Student: The starting design is this minibinder: SKREFRRKLRRYQIVFREMRIAFSDGTVSLNEILRAVRALRSKVIGVLKDSDDDDDEEDIEQMEQLLDDILDLEKDVEKELQ
Its target is lectin MVL from Ahniella affigens: MRTGLNEGNPESTFKIRVPAGFLSNNDEAQALGPRIAAARQGRFTGKWTTVLPGEMSVVEVELSTKTSGSNTFKTDVLAGPIRSNEEAQKIGPNLAASYGGRFTGQWNTIVVGVMSVIQVEFTF

The predicted pose of the binder on its target:
């Protein structure tokens, strides 16, 4: 992988080298490169090179960074049966921490007496 | 530092795993998964852009593999939104 002068800028681009199989010539690379890049949600820069003759070439793909607003993810995790909000608030924080996240305080029973979930927020 | 890179790698791997589970289970809206996976992609790209030859090569390879996996999930979520 490569680094560029735009490091840390959310609007900057990032270039990677993607295996393409062996490409015999530039015409083939220009024909196939855009599809290979699109599969990586990127743009083919037009640059490519053979890294193993007869076996492997790589194409250069430019990725753009999209800012999403927050670096968090909330999801429900299995918690076993929970009988009441008091119980959920008691056990939720430690259980969320064991998953590597934070208990939001929200929980729900999916099968009475059998299974509940707690909502965990992951920060990254 | 090598410790900081590894700490971020582990954190991002855990969160990515939860995004994949949520996608598979259908317990989180597809729009929220798409937002979150794109946010994670940005964080991973940022760490890779800051890396250099002093970082552990195996850790860099794992972060690059994570980026590939993130891009695959993003594509799968977009396909389901169609």
């Amino acid at each position: 992988m490569r680094t560029g002068l735009n490091e840390g800028n959310p609007e900057s681009t990032f270039k990677i080298r993607v295996p393409a199989g062996f490409l015999s010539n530039n015409d083939e690379a220009q024909a196939l490169g855009p599809r290979i890049a699109a599969a990586r949600q990127g743009r083919f820069t037009g640059k490519w090179t053979t890294v193993l003759p007869g076996e492997m070439s790589v194409v250069e793909v430019e990725l753009s960074t999209k800012t999403s607003g927050s670096n968090t993810f909330k999801t429900d995790v299995l918690a076993g049966p929970i009988r009441s909000n008091e119980e959920a608030q008691k056990i939720g924080p430690n259980l969320a921490a064991s998953y590597g996240g934070r208990f939001t305080g929200q929980w729900n029973t999916i099968v009475v007496g059998v299974m509940s979930v707690i909502q965990v927020e992951f920060t990254f | 530092s090598k410790r900081e890179f590894r700490r971020k790698l582990r954190r991002y791997q855990i969160v990515f795993r939860e995004m994949r589970i949520a996608f598979s289970d259908g317990t989180v809206s597809l729009n929220e998964i798409l937002r979150a996976v794109r946010a994670l992609r940005s964080k991973v790209i940022g760490v890779l852009k800051d890396s250099d030859d002093d970082d552990d090569e195996e850790d860099i390879e794992q972060m690059e593999q994570l980026l590939d996996d993130i891009l695959d999930l993003e594509k799968d979520v977009e396909k389901e939104l169609q």
How does the binder sit?

Tutor: Its first two helices pack against the target's Phe73, Phe122 and Phe124. The second also reaches target Phe14, as does the third, which meets target Arg40 and Gln41. Every structure and outcome here is computed, not measured. Each trial mutates the parent sequence, the best binder so far, and is compared with it.

Student: What about glutamate 32 to arginine with arginine 35 to alanine?

Tutor: The modelled interaction gets much weaker, with no reliable placement. In helix two, Glu32 only grazes the target, while Arg35 hydrogen-bonds to target Ser70 and Thr72, which alanine's side chain cannot do.

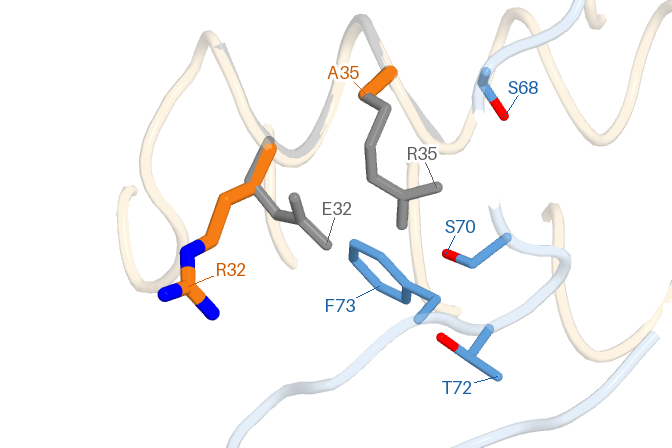
Arginine 35 to alanine and glutamate 32 to arginine, overlaid on the parent's pose near target Ser70 and Thr72, with old side chains gray, new orange and target residues blue. Here and below, any dashes link polar atoms that lie close in one sampled model; the text counts only contacts that most of the models share.

Student: Alanine 36 to tyrosine and lysine 49 to methionine?

Tutor: These are predicted to be very damaging, leaving the pose uncertain. In helix two, tyrosine may crowd target Phe73, where alanine fits, and methionine cannot reproduce lysine's hydrogen bond to target Ser12.

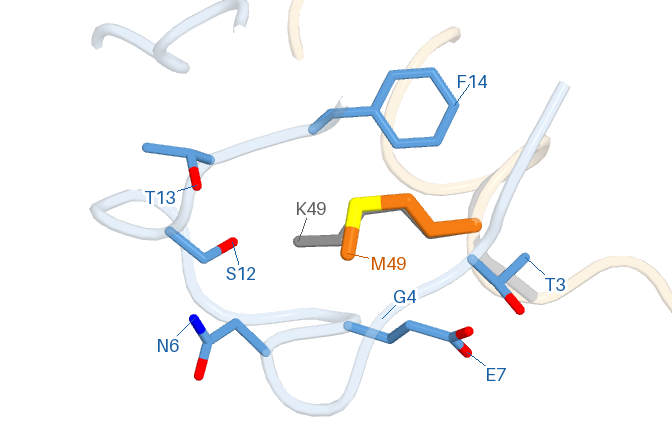
Lysine 49 to methionine, overlaid near target Ser12 and Phe14.

Student: Leucine 40 to alanine and aspartate 72 to valine?

Tutor: This variant is predicted to bind worse. Alanine still touches target Phe124 but offers less surface, and valine loses helix three's salt bridge to target Arg40. Either could matter.

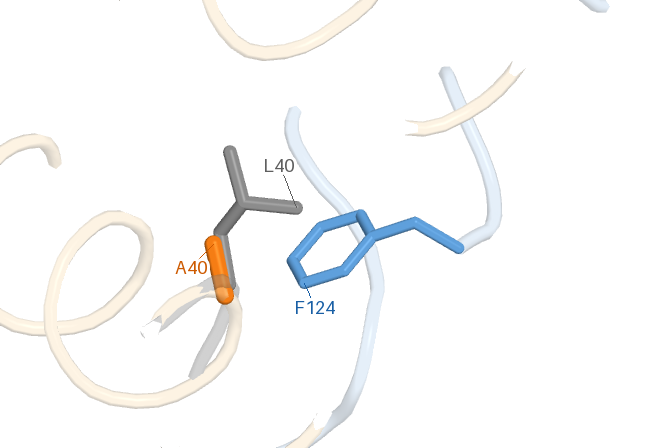
Leucine 40 to alanine beside target Phe124.

Student: Isoleucine 14 to leucine, arginine 35 to asparagine and lysine 43 to leucine?

Tutor: They are expected to reduce affinity sharply. Binder Ile14 is peripheral, but Arg35's hydrogen bonds and Lys43's packing on target Asn71 and Phe124 are at stake. Without a trustworthy pose, the cause stays open.

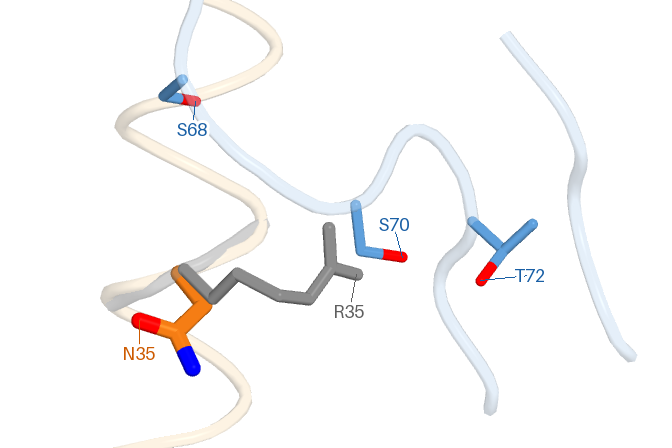
Arginine 35 to asparagine near target Ser70 and Thr72.

Student: Arginine 35 to isoleucine with isoleucine 45 to valine?

Tutor: Predicted binding weakens greatly, and no dependable arrangement emerges. Isoleucine lacks arginine's polar tip, while valine shortens a helix-two side chain resting on target Phe14 and Leu63.

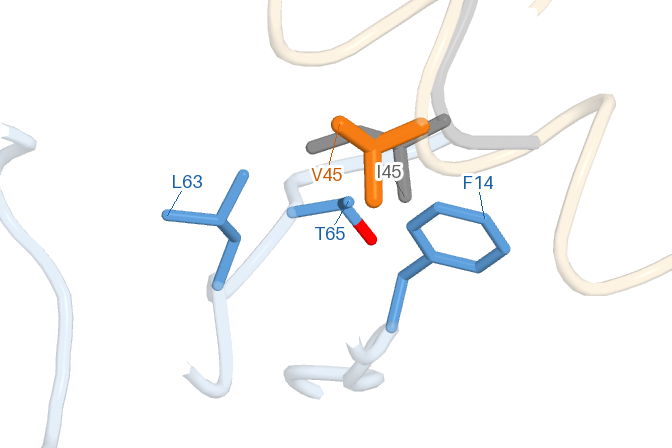
Isoleucine 45 to valine near target Phe14 and Leu63.

Student: Glutamate 64 to serine and leucine 67 to alanine, in helix three?

Tutor: The modelled interaction gets weaker and its geometry uncertain. Glu64 has no lasting target contact, so trimming Leu67, which covers target Phe14, is the likelier cause.

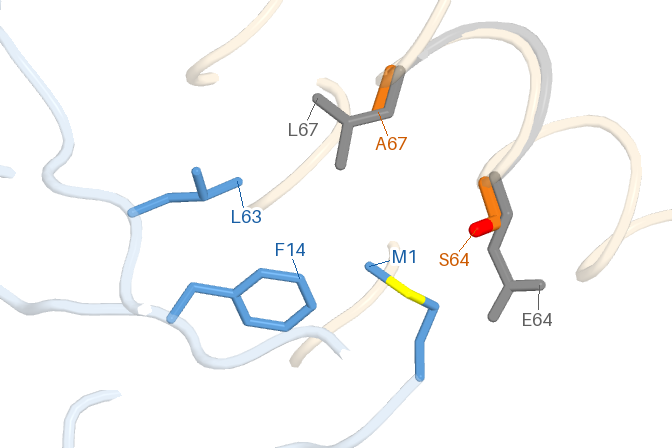
Leucine 67 to alanine and glutamate 64 to serine, overlaid near target Phe14 and Leu63.

Student: Valine 28 to leucine and lysine 75 to asparagine?

Tutor: The pair is predicted to bind far worse, without a clear pose. Val28, in a binder loop, nestles against target Phe73 and Thr75, where leucine might fit poorly. Lys75 only brushes the target.

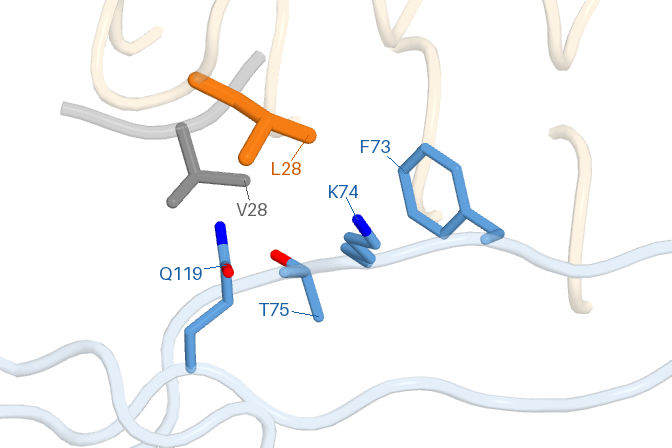
Valine 28 to leucine near target Phe73 and Thr75.

Student: Alanine 36 to glutamine, arginine 41 to tyrosine and serine 42 to leucine?

Tutor: These are predicted to weaken binding, and the placement is doubtful. Arg41 makes little contact, but glutamine adds bulk against target Phe73, and leucine replaces a serine hydrogen-bonded to target Lys66's backbone.

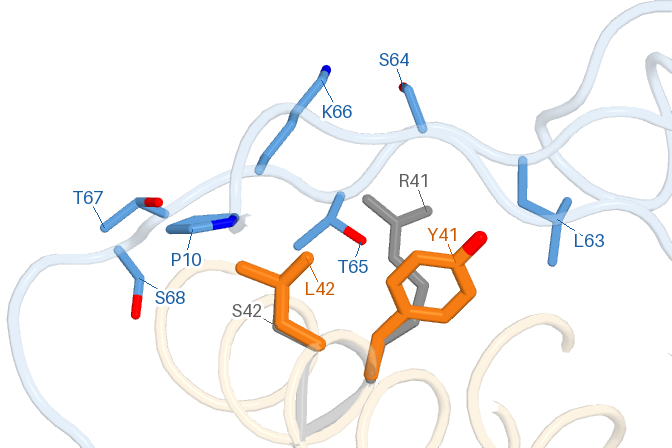
Serine 42 to leucine and arginine 41 to tyrosine, overlaid near target Ser64 and Lys66.

Student: Glutamate 18 to phenylalanine and serine 42 to asparagine?

Tutor: The modelled interaction gets stronger, making this the parent sequence. In helix one, Glu18 packs only on target Phe122, whereas phenylalanine also reaches Thr75, Val77 and Tyr99, a largely hydrophobic patch that plausibly suits a ring better than a charge. Asn42 keeps the bond to target Lys66 and adds packing on Thr65, so both may contribute.

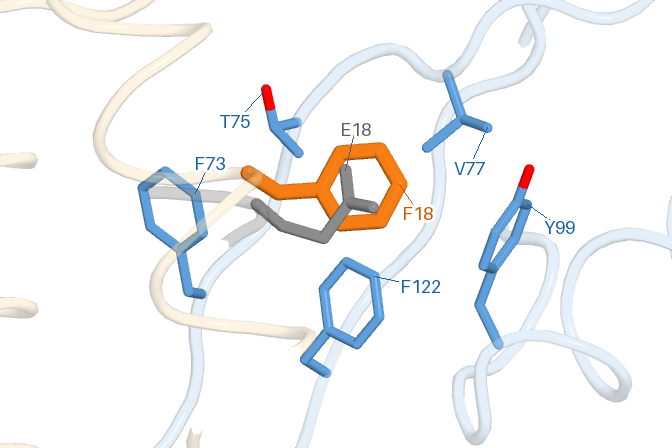
Glutamate 18 to phenylalanine among target Thr75, Val77, Tyr99 and Phe122.

Student: Arginine 3 to glutamate with arginine 35 to aspartate?

Tutor: That is expected to reduce affinity. Position 3, in helix one, makes no persistent contact either way. Arg35's backbone bonds to target Ser68, Ser70 and Thr72 give way to a bond with Gly69, perhaps a poorer hold on that loop.

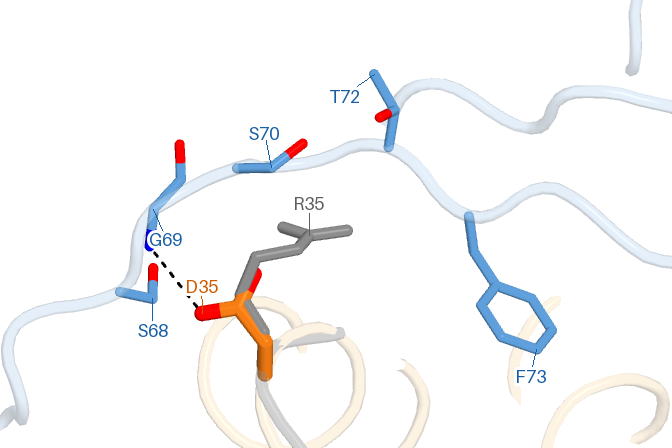
Arginine 35 to aspartate beside target Ser68, Gly69, Ser70 and Thr72.

Student: Glutamate 32 to methionine and leucine 67 to threonine?

Tutor: This is predicted to be severely damaging, with an unresolved pose. Glu32 is marginal, so shrinking Leu67 against target Phe14 is again suspect, though never tested alone.

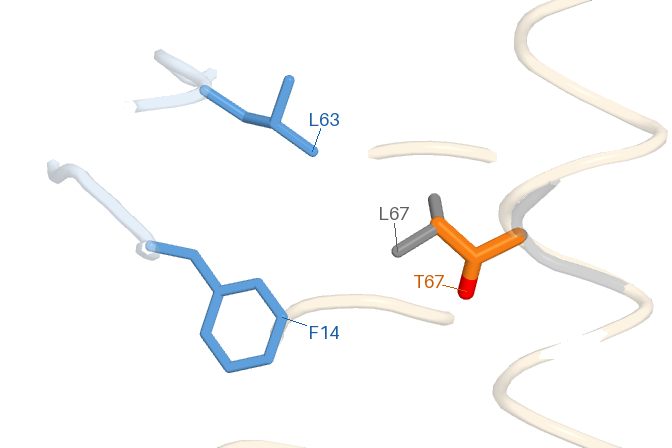
Leucine 67 to threonine, overlaid near target Phe14 and Leu63.

Student: Arginine 35 to aspartate, alanine 39 to glycine and aspartate 68 to leucine?

Tutor: Together they are predicted to be advantageous, and all carry forward. In helix three, Leu68 trades a salt bridge with target Arg40 for packing on that residue and Ile16. Gly39 retains little of alanine's contact with target Phe124, and Asp35 now bonds backbone to backbone with target Ser70. Glycine may let that loop approach, or leucine may offset a cost. Either way, Arg35 is replaceable in this setting.

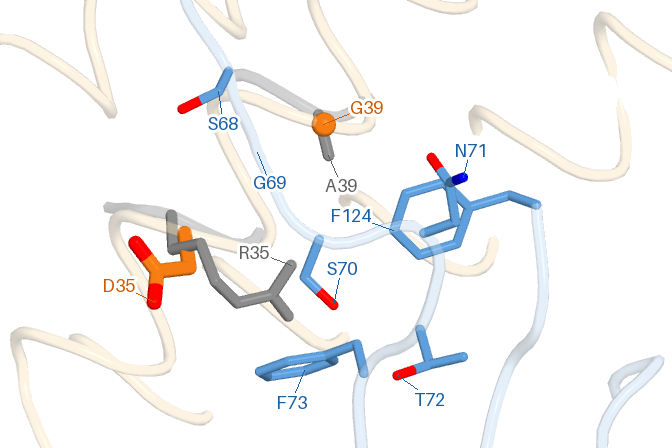
Arginine 35 to aspartate and alanine 39 to glycine near target Ser70 and Phe124.

Student: Serine 29 to proline and aspartate 35 to glutamate?

Tutor: They are predicted to be tolerated, with no real gain, so the parent sequence stands. Loop position 29 stays clear of the target, and Glu35 keeps the backbone bond to target Ser70, which needs no particular side chain.

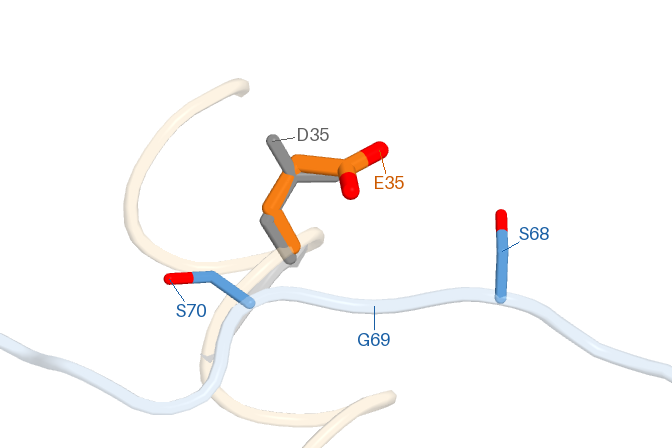
Aspartate 35 to glutamate beside target Ser68, Gly69 and Ser70.

Student: Glycine 46 to glutamate with glutamate 74 to isoleucine?

Tutor: The pair is expected to enhance affinity and joins the parent sequence. In helix three, isoleucine packs on target Gln41, which glutamate now only skims. Position 46 has no consistent contact before or after, though replacing glycine might steady helix two.

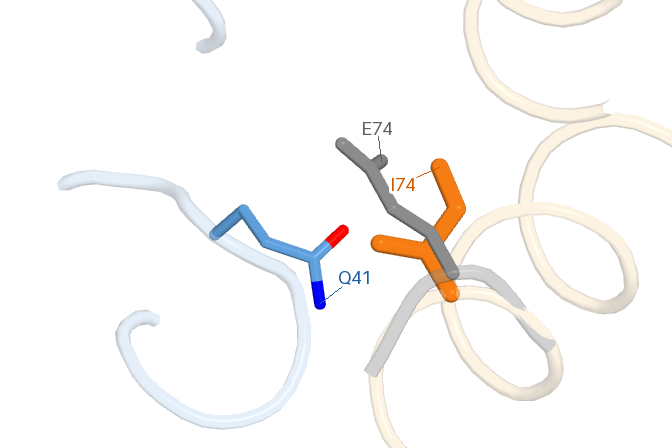
Glutamate 74 to isoleucine beside target Gln41.

Student: Phenylalanine 18 to tyrosine and lysine 75 to tyrosine?

Tutor: Predicted binding is essentially unchanged, and neither is kept. Tyr18 covers the same patch as phenylalanine, suggesting the ring is what counts, and Tyr75 rests on target Ala39 as lysine does.

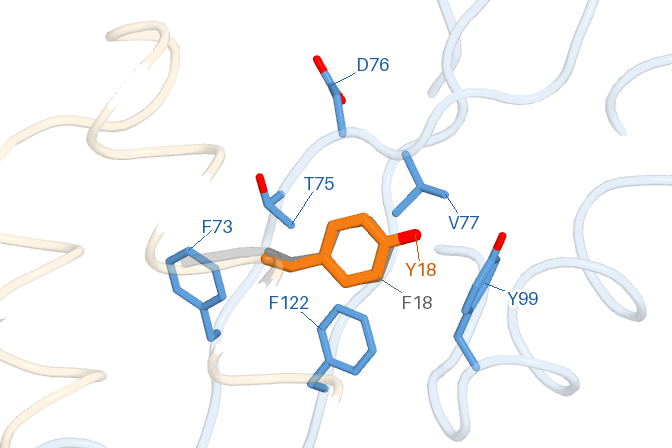
Phenylalanine 18 to tyrosine among target Thr75, Val77, Tyr99 and Phe122.

Student: Leucine 48 to arginine and aspartate 72 to serine?

Tutor: The modelled interaction gets far weaker. Arg48 still packs on target Phe14 but brings charge to a hydrophobic spot, while Ser72 loses the salt bridge to target Arg40. Binder Arg41 and Asn42 also lose hydrogen bonds to target Thr67.

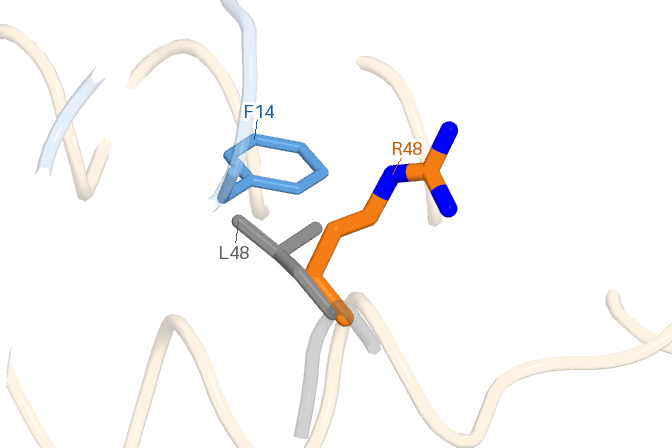
Leucine 48 to arginine beside target Phe14.

Student: Leucine 71 to glutamate and glutamate 78 to glutamine, in helix three?

Tutor: These are predicted to weaken binding greatly. Glu71 keeps contact with target Leu63 but loses leucine's packing on Arg40 and backbone bond to Gln41. Gln78 gains a hydrogen bond to target Gln41, apparently too little to compensate.

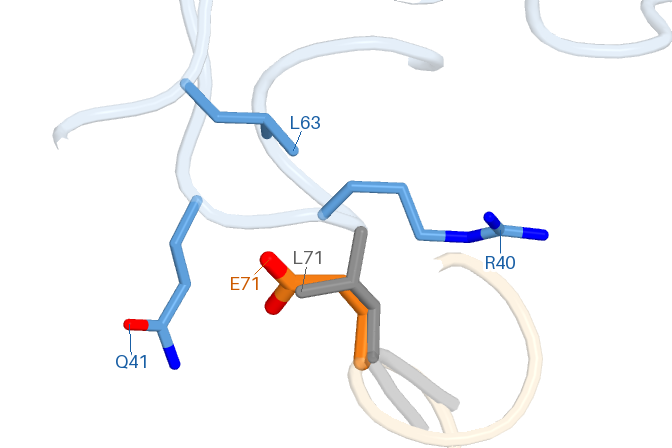
Leucine 71 to glutamate near target Arg40, Gln41 and Leu63.

Student: Tyrosine 12 to arginine and isoleucine 74 to methionine?

Tutor: The variant is predicted to bind much worse, with no convincing pose. Arginine removes helix one's ring against target Phe124, and methionine replaces the branched side chain on target Gln41. Their effects cannot be separated.

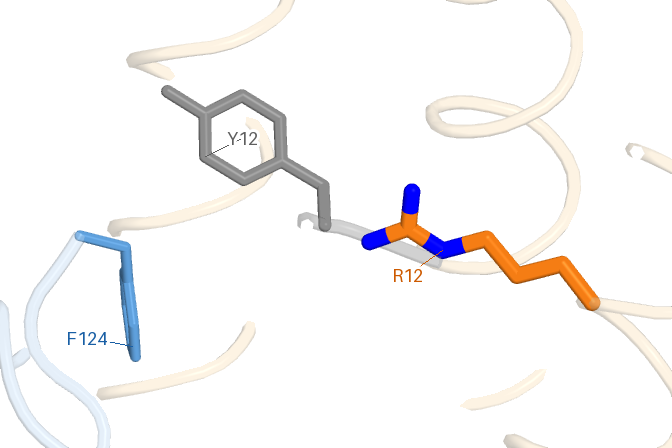
Tyrosine 12 to arginine, overlaid near target Phe124.

Student: Which design is best overall?

Tutor: The one carrying Phe18, Asp35, Gly39, Asn42, Glu46, Leu68 and Ile74. It has a confidently modelled interface and is predicted to bind far better than the start. Its sequence is: SKREFRRKLRRYQIVFRFMRIAFSDGTVSLNEILDAVRGLRNKVIEVLKDSDDDDDEEDIEQMEQLLLDILDLIKDVEKELQ

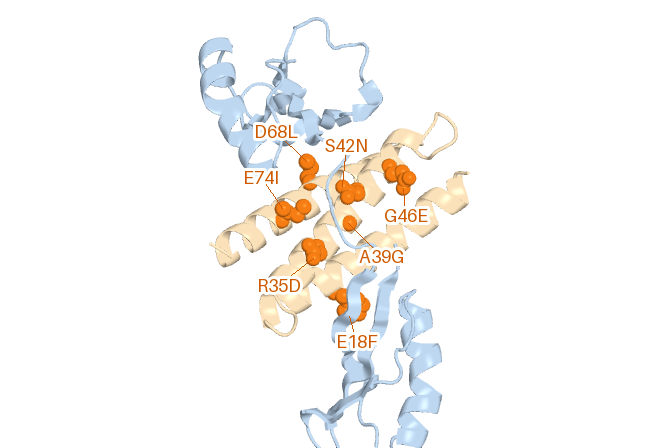
The final complex, with the target pale blue, the binder pale orange and side chains differing from the start as orange spheres.

Student: What does this target want from a binder?

Tutor: The predictions favor hydrophobic coverage of two regions, although mutations always come in groups, so individual roles are inferred. Around target Phe73, Tyr99, Phe122 and Phe124, they favor an aromatic ring at binder position 18, supported by Tyr12, Val15, Met19, Val28, Leu40 and a small Ala36. Around target Phe14, Ile16, Leu63 and Arg40, they favor aliphatic side chains at binder positions 45, 48, 67, 68 and 71, with Ile74 against target Gln41.

Polar contacts complete the interface: binder Asp72 pairs with target Arg40, binder Arg41 and Asn42 bond to target Thr67, and position 35, as aspartate or glutamate alongside Gly39, bonds through its backbone. The predictions argue against charges at 12, 48 or 71, bulk at 36, shrinking 40, 45 or 67, and giving up the salt bridge at 72.